# Fitting an antibody to the helices of a Sel1 repeat protein

The antibody Fv in this study covered a mostly helical surface on a Sel1 repeat family protein from Acinetobacter, possibly one domain of it. That surface combined hydrophobic and aromatic side chains, scattered charges and a threonine-rich loop. All structures here, and every gain, loss or tie, were computed rather than measured.

Target sequence: MWITKSAHNDNRVASYDLGVIYHEGKIIQKDLDRAIYWYKYSANLGYSPAQLHLVNLYQLGYGTTTPENKALAQDMYQEKIDSKSVQAFMFMAESYHYGRNDFPLDLQLARQWYQNAANLGLREAKERLKNLK

Starting design: VH: EVQLLESGGGLVQPGGSLRLSCAASGFTISVDDMSWVRQAPGKGLELVSDIGVGFKSYATYYSDSVKDRFTISRDDSKNTLYLQMNSLRAEDTAVYYCTVDVFFILGYWGQGTLVTVSS VL: DIQLTQSPSSLSASVGDRVTITCRASQSLNKNGINRLHWYQQKPGKAPKLLIYRASRLQSGVPSRFSGSGSGTDFTLTISSLQPEDFATYYCQHYGSSPFTFGGGTKVEIK

Predicted complex (target, then binder):
């Protein structure tokens, strides 16, 4: 109740964290339905990490994946890329780097996405690139 | 491939009952809120009822015009949304659409099923 | 509940005309920079079809002659050059709060 109340005060980070908690299932039993609900709540408040998790889940077929809804998800993804979201670039890089979020492990694509983030000045991406080689 | 298909409409006398179904195929509905939206002949769109996902205890909404007469439900294991309509009135005559909320947007709709309430 | 007032209720126009439809919300729909005001097209005998979402974003597959604008309480759908296939009724819809509601519709008739 208390975490839920904090999330409902339009705290996009807290609601995203709830999504991750239910998605990972480490602290609380994994519950993808609740994870998607909280990601939707956080994404509706404009939080890029939540939007990216939703895009990925809908592209993988979780939820109502009609052609119309897939197009909406793709538009939201492209919007983040076009606006040069560091969070979007790092999400993609880490997904390919570690084979996460049901992405294939692909170090070549991971390098490209880390480079995109590094070009925006993100120090963490520059360090990841040095170690990736 | 992907389809929302409404069924169960038809002609019924005032005071009668009908049960509408909306079957989803090619995707799952368990993570999305679902709604019934109706349109009387020549009129606009009206939210009838919506239902949330299970972890919200299937929170429901009913418009004042149908409250206490209609019951929305979902069976996520059958990928199906239902609307039980009791004590039907002539003003309930409409095409009933099933729609799904993704990203707080009603981006996909069924084709509708016609309910006619007439003596 | 948030009410939507749509204007005009109907209009007639010629092919090639610029058409503007307005939607006014009884409360601001702006939430953290997001306006959940959507526009739908409905042709006779068909289900509504999403055209514009979040006030101004064009759904994939929708012709570029359709555009949306506005924020807060005042929103506009524009058809820059009306085509014969644009004969339809247009609805705005908010999802700024629960329950969502629709505007009364604007019937566009082609002369």
């Amino acid at each position: 109740m208390w975490i839920t109340k904090s999330a409902h005060n339009d705290n996009r980070v807290a609601s995203y964290d709830l999504g991750v908690i239910y998605h990972e299932g480490k602290i609380i039993q994994k519950d993808l339905d609740r994870a998607i609900y909280w990601y939707k709540y956080s994404a509706n408040l404009g939080y890029s990490p939540a939007q990216l998790h939703l895009v990925n889940l809908y592209q993988l077929g979780y939820g109502t994946t009609t052609p119309e809804n897939k197009a909406l998800a793709q538009d939201m993804y492209q919007e983040k890329i076009d606006s040069k979201s560091v969070q979007a670039f790092m999400f993609m890089a880490e997904s390919y780097h570690y084979g996460r979020n049901d992405f294939p492990l692909d170090l070549q694509l991971a390098r490209q996405w880390y480079q995109n983030a590094a070009n925006l000045g993100l120090r963490e991406a520059k360090e990841r690139l040095k170690n990736l080689k | 491939e992907v389809q929302l298909l409404e069924s169960g409409g038809g002609l019924v006398q005032p005071g009668g009952s009908l049960r509408l179904s909306c079957a989803a195929s090619g995707f799952t509905i368990s993570v999305d809120d679902m709604s019934w939206v109706r349109q009387a002949p020549g009129k606009g769109l009206e939210l009838v009822s919506d239902i949330g996902v299970g972890f919200k205890s299937y929170a429901t909404y009913y418009s004042d015009s149908v409250k206490d007469r209609f019951t929305i439900s979902r069976d996520d294991s059958k990928n199906t949304l239902y609307l039980q309509m009791n004590s039907l009135r002539a003003e309930d005559t409409a095409v009933y659409y099933c729609t799904v909320d993704v990203f707080f947007i009603l981006g996909y709709w069924g084709q509708g099923t016609l309910v006619t309430v007439s003596s | 509940d948030i009410q939507l007032t749509q204007s005009p209720s109907s209009l007639s126009a010629s092919v090639g005309d610029r058409v503007t439809i307005t939607c006014r919300a009884s409360q601001s729909l702006n939430k953290n920079g997001i306006n959940r005001l959507h526009w739908y097209q409905q042709k006779p005998g068909k289900a509504p079809k999403l055209l514009i979402y979040r006030a101004s974003r064009l759904q994939s597959g929708v012709p570029s002659r359709f555009s949306g604008s506005g924020s807060g309480t005042d929103f506009t759908l524009t058809i820059s050059s009306l085509q014969p296939e644009d004969f339809a009724t247009y609805y705005c819809q908010h999802y700024g709060s629960s329950p969502f509601t629709f505007g009364g519709g604007t019937k566009v008739e082609i002369k």

Binder residues are labelled VH or VL and numbered sequentially along each chain. Residues without a chain label belong to the target.

## The VH loops and the central helices

The first variant, VH phenylalanine 103 to arginine, was predicted to bind less avidly than the starting design. The phenylalanine had rested against the target's Leu54, Tyr58, Ala73 and Met76. Arginine could not be placed reliably, but a charge plausibly suited this greasy patch poorly.

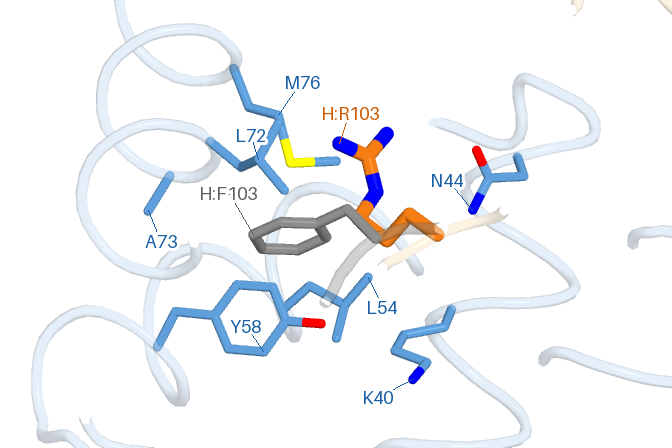
VH phenylalanine 103 to arginine near Leu54, Tyr58 and Met76, with the old side chain gray, the new one orange and target residues blue. These views use one predicted model apiece and draw its polar contacts as dashes; some don't hold up in repeat predictions, and the text doesn't count them.

Combining VH phenylalanine 27 to tryptophan, VH tyrosine 108 to histidine and VL arginine 57 to glycine seemed to hurt predicted binding. The two original rings had touched Thr66, and the arginine had formed a salt bridge with Glu79. Glycine could not keep that bridge, though the uncertain pose left the cause open.

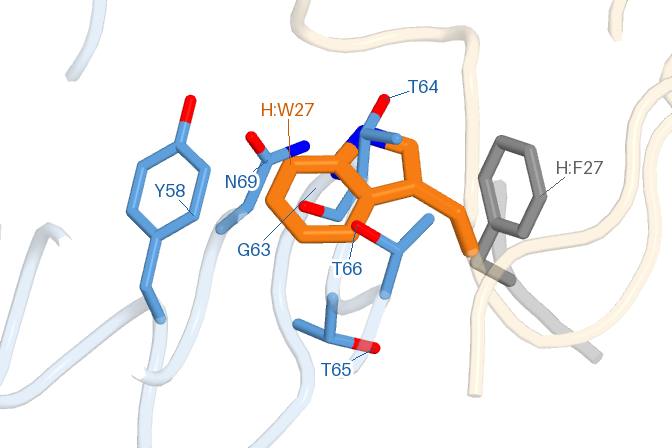
VH phenylalanine 27 to tryptophan, laid onto the earlier design's pose, near Thr64, Thr65 and Thr66.

With VH serine 30 to arginine, valine 31 to isoleucine and phenylalanine 104 to tryptophan, the starting design was outperformed in the model, and all three edits were kept. Arginine formed a salt bridge with Asp33, which serine had only grazed. Isoleucine reached Tyr58, Tyr62 and Gly63, while tryptophan added Ala43 to the old contacts with Lys40 and Asn44. Charge pairing and fuller packing may both have helped, although the pose also shifted.

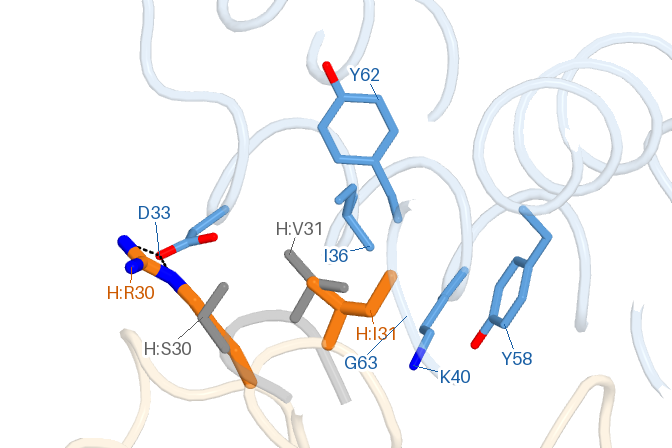
VH valine 31 to isoleucine and serine 30 to arginine, with Asp33, Ile36, Tyr58 and Tyr62.

Predicted binding by a variant with VH phenylalanine 103 to isoleucine, VL asparagine 32 to arginine and VL arginine 36 to threonine trailed that of the best design so far. VL Arg36 had hydrogen-bonded to Asn44 and the Ala43 backbone, a reach that short threonine would struggle to match. No dependable pose emerged to separate the three edits.

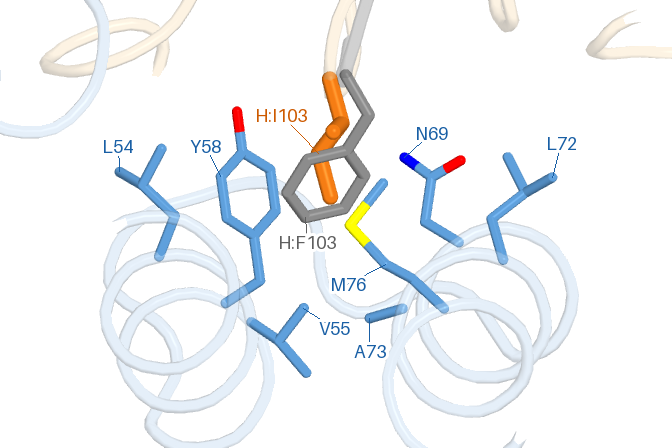
VH phenylalanine 103 to isoleucine among Leu54, Val55, Tyr58 and Met76.

VH phenylalanine 103 to leucine, VH tyrosine 108 to arginine and VL lysine 31 to leucine together made the modelled binder stickier, and were carried forward. VH Leu103 kept hydrophobic contact with Leu54, Val55, Tyr58 and Met76. VH Arg108 traded hydrogen bonds with Thr66 and Asn69 for a salt bridge with Glu68, and VL Leu31 met Asn44 where lysine had found no steady partner. Any of these could have contributed.

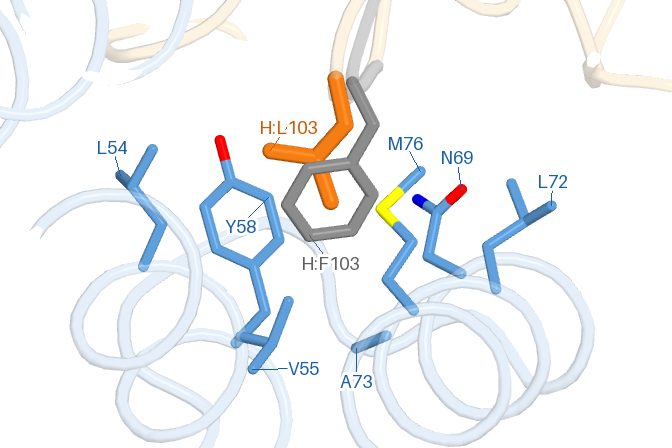
VH phenylalanine 103 to leucine beside Leu54, Val55, Tyr58 and Met76.

Carrying VH arginine 30 to serine, glycine 54 to lysine and leucine 103 to phenylalanine, the design was predicted to be a far weaker binder than the best so far. The Asp33 salt bridge disappeared, and the new lysine made no lasting contact. Phenylalanine still reached the hydrophobic patch, so the lost bridge was a plausible, unproven cause.

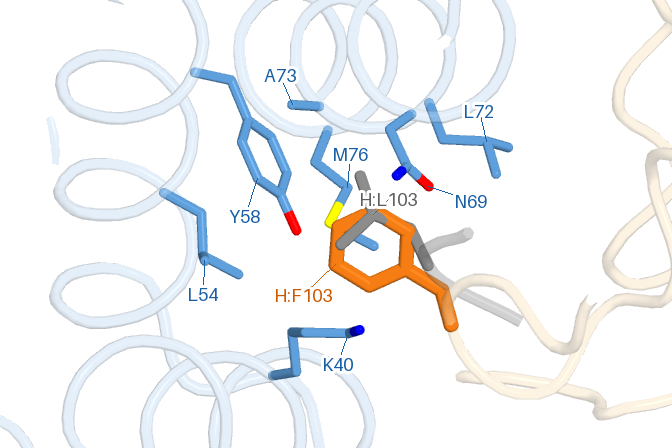
VH leucine 103 to phenylalanine near Lys40, Leu54, Tyr58, Leu72 and Met76.

## The threonine loop and its neighbours

The variant with VH valine 102 to glycine and VL glycine 96 to tyrosine was computed to bind more avidly, and became the best design so far. Valine had contacted Tyr58, Thr64 and Asn69, whereas glycine only brushed Asn69 and Leu72. The tyrosine scarcely reached Lys5. These contacts did not explain the gain, but the pose shifted toward Thr65, Thr66 and Pro67, perhaps because the smaller residue let VH settle differently.

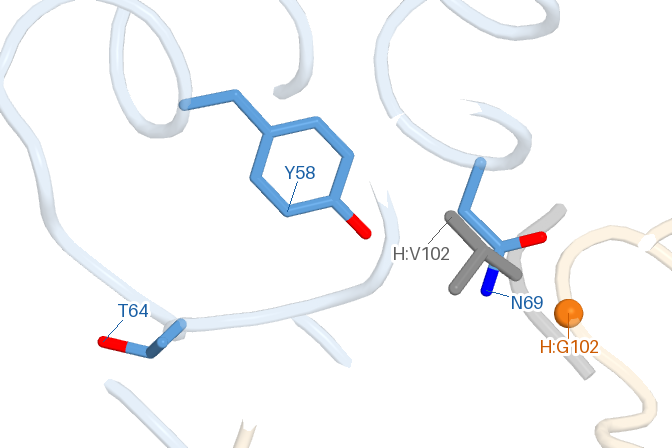
VH valine 102 to glycine next to Tyr58, Thr64 and Asn69.

Changing VH phenylalanine 27 to isoleucine, arginine 30 to glutamine and aspartate 101 to glutamate seemed to hurt badly in the prediction. Isoleucine still lay along the threonine loop, and neither acid at VH 101 held the target. Glutamine reduced the Asp33 salt bridge to a hydrogen bond, again suggesting that the charge mattered, though contacts with Ile36 and Met76 were also lost.

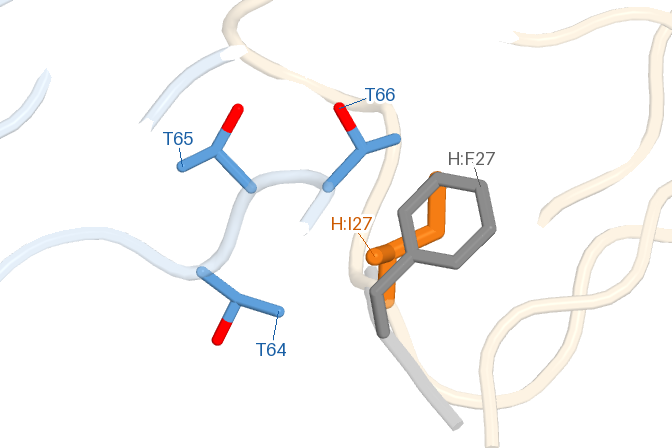
VH phenylalanine 27 to isoleucine against Thr64, Thr65 and Thr66.

Against VH glycine 102 to lysine, made alone, the best design so far remained by far the better predicted binder. Glycine had sat just within reach of Asn69 and Leu72. The variant's pose was unreliable, but a long, charged side chain may have been hard to accommodate there.

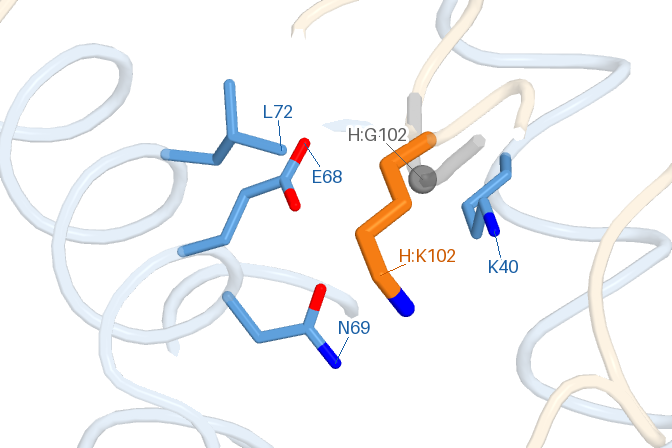
VH glycine 102 to lysine near Lys40, Glu68, Asn69 and Leu72.

## The acidic helix and the central patch

Modelled binding with VL tyrosine 53 to isoleucine and arginine 57 to aspartate fell short of the best design so far. Isoleucine kept the contact with Leu72 but lost tyrosine's hold on Asp75. Aspartate gave up a salt bridge with Asp75 and put a negative charge near Glu79, where repulsion was likely.

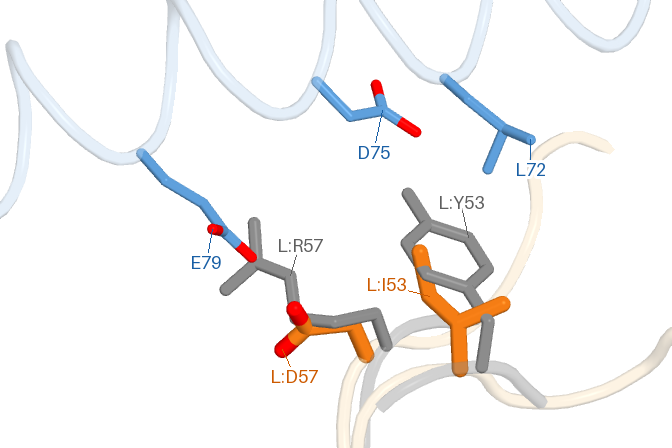
VL tyrosine 53 to isoleucine and arginine 57 to aspartate, facing Leu72, Asp75 and Glu79.

VH lysine 56 to phenylalanine with leucine 103 to asparagine left the binder far less sticky in the model. The lysine had lain against Trp2 and Tyr37, and the leucine's contacts included Leu72, Ala73 and Met76. Polar asparagine probably suited that patch poorly, though there was no trustworthy pose to show it.

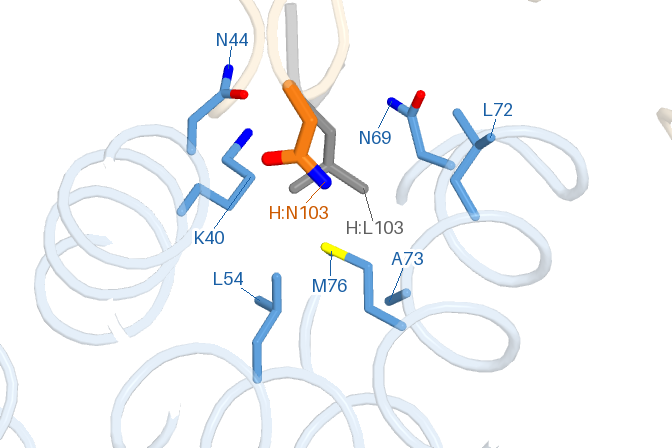
VH leucine 103 to asparagine near Lys40, Leu72, Ala73 and Met76.

Bearing VH isoleucine 31 to phenylalanine and leucine 103 to serine, the design was also expected to bind far more weakly. Isoleucine had fitted against Asp33, Ile36 and Gly63, where a ring might have been too bulky, and serine offered little to replace leucine's hydrophobic surface. The pose was too uncertain to test either idea.

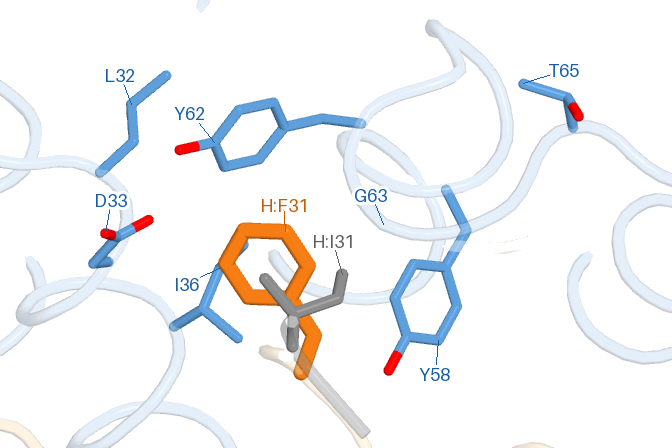
VH isoleucine 31 to phenylalanine near Asp33, Ile36 and Gly63.

The VL tyrosine 53 to histidine variant was predicted to bind more avidly than the best design so far, and replaced it. Histidine kept contact with Leu72 and Asp75 but dropped the hydrogen bond to Asp75, which gained a salt bridge with VL Arg54. The smaller ring may have made room for that pairing while still touching both target residues, as isoleucine had not.

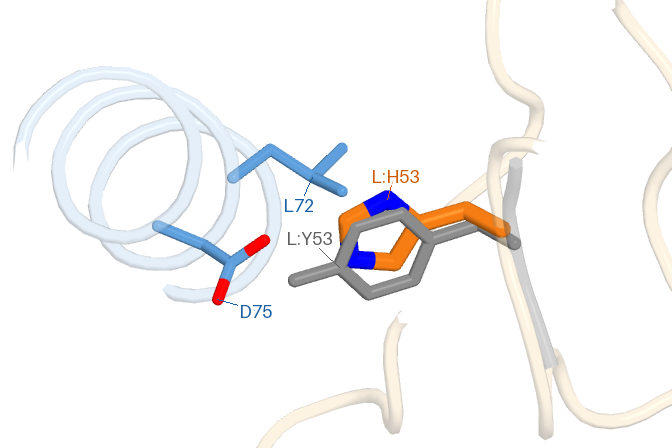
VL tyrosine 53 to histidine beside Leu72 and Asp75.

## The aromatic face and the target's N terminus

Together, VH glycine 102 to tyrosine, VL tyrosine 96 to phenylalanine and VL serine 98 to asparagine appeared to weaken computed binding. The new tyrosine reached widely, including to Leu72 and Ala73, but VH Leu103 lost those two partners, suggesting competition for the same space. Both VL positions lost faint contacts with the target's N terminus.

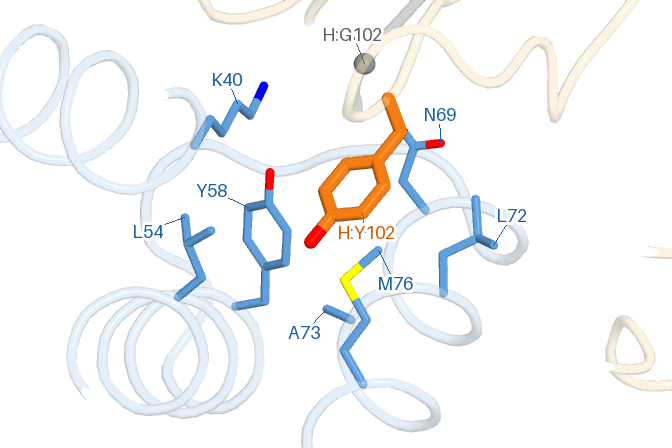
VH glycine 102 to tyrosine among Tyr58, Asn69, Leu72, Ala73 and Met76.

Faced with VH tryptophan 104 to phenylalanine, VL leucine 31 to lysine and VL histidine 53 to tyrosine, the best design so far stayed ahead in predicted binding. Tryptophan had spanned Trp2, Tyr37, Lys40, Tyr41 and Asn44, while phenylalanine retained only Asn44. VL 31 lost Ala7, and although tyrosine regained its hydrogen bond, VL Arg54 lost its salt bridges with Asp75 and Glu79. The setback may have been shared among them.

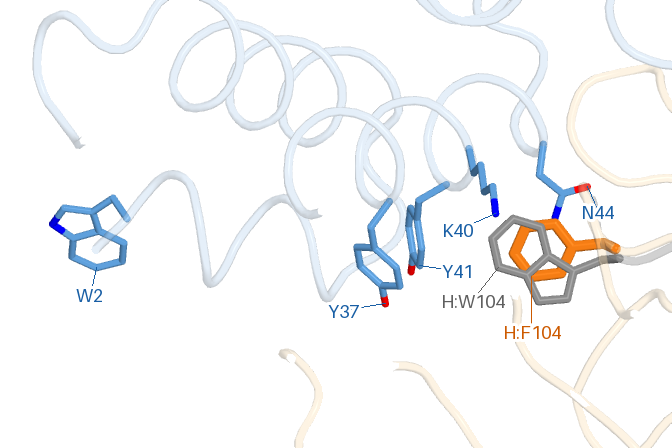
VH tryptophan 104 to phenylalanine with Trp2, Tyr37, Lys40, Tyr41 and Asn44.

Computed binding with VH phenylalanine 55 to isoleucine, VH isoleucine 105 to leucine and VL tyrosine 95 to proline lagged far behind the best design so far. The original residues had touched Arg34, Tyr37 and Trp38 (VH Phe55), Leu72 (VH Ile105) and Trp2 (VL Tyr95). Removing two rings from an aromatic face may have been costly, and proline could also have disturbed the backbone hydrogen bond to Trp2. The new contacts could not be resolved.

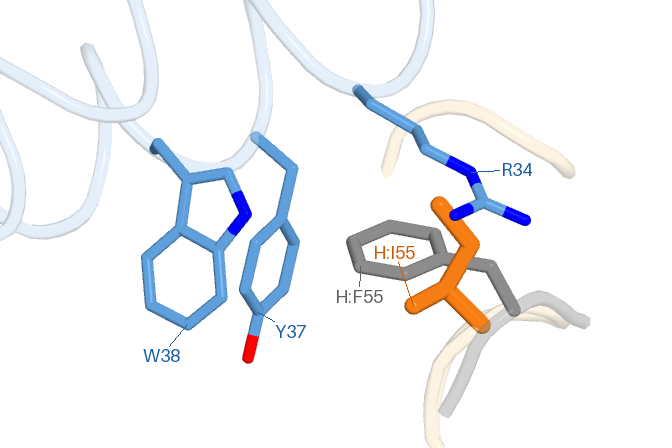
VH phenylalanine 55 to isoleucine, laid onto the earlier design's pose, near Arg34, Tyr37 and Trp38.

VL serine 97 to threonine left the modelled binder about as sticky as before, and was not kept. Serine had skimmed Ile3 and threonine skimmed Thr4 and Ser6, so an extra methyl group probably mattered little at this edge.

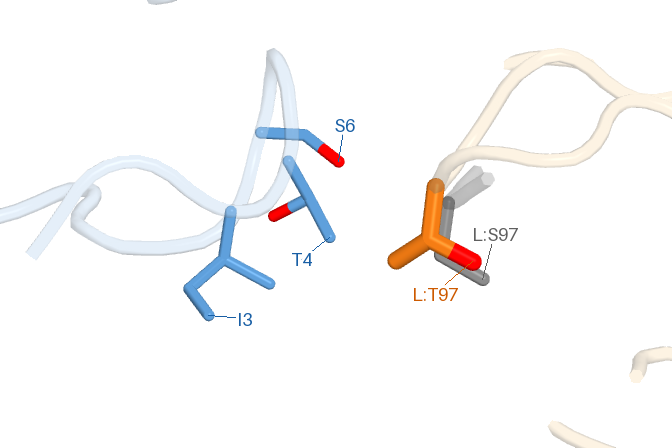
VL serine 97 to threonine near Ile3, Thr4 and Ser6.

## The whole interface

The best design overall was the variant that introduced VL His53. It also carried VH Arg30, Ile31, Gly102, Leu103, Trp104 and Arg108, with VL Leu31 and Tyr96. It was predicted to bind far better than the start, with a confidently modelled interface.

Final design: VH: EVQLLESGGGLVQPGGSLRLSCAASGFTIRIDDMSWVRQAPGKGLELVSDIGVGFKSYATYYSDSVKDRFTISRDDSKNTLYLQMNSLRAEDTAVYYCTVDGLWILGRWGQGTLVTVSS VL: DIQLTQSPSSLSASVGDRVTITCRASQSLNLNGINRLHWYQQKPGKAPKLLIHRASRLQSGVPSRFSGSGSGTDFTLTISSLQPEDFATYYCQHYYSSPFTFGGGTKVEIK

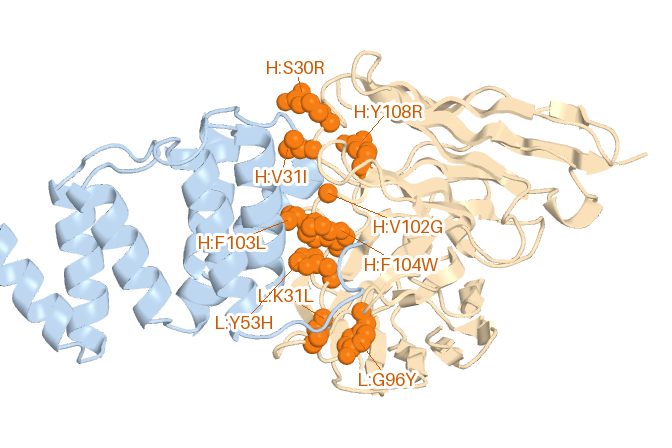
The final complex, with the target pale blue, the binder pale orange and side chains that differ from the start as orange spheres.

The predictions favored a hydrophobic centre, with leucine at VH 103 against Leu72, Ala73 and Met76, glycine beside it at VH 102, and isoleucine at VH 31 against Ile36. The face around Trp2 and Tyr37 was best served by rings: VH Trp104, VH Phe55 and VL Tyr95. Around these, the preferred designs paired charges, with VH Arg30 at Asp33, VH Asp32 at Lys40, VH Arg108 at Glu68, and VL Arg54 and Arg57 at Asp75 and Glu79, alongside a compact histidine at VL 53.

The predictions argued against polar or charged residues at VH 103, large side chains at VH 102, loss of the positive charge at VH 30 and an acid at VL 57. Most of these preferences came from combined edits, and only arginine at VH 103, lysine at VH 102 and histidine at VL 53 were judged on their own.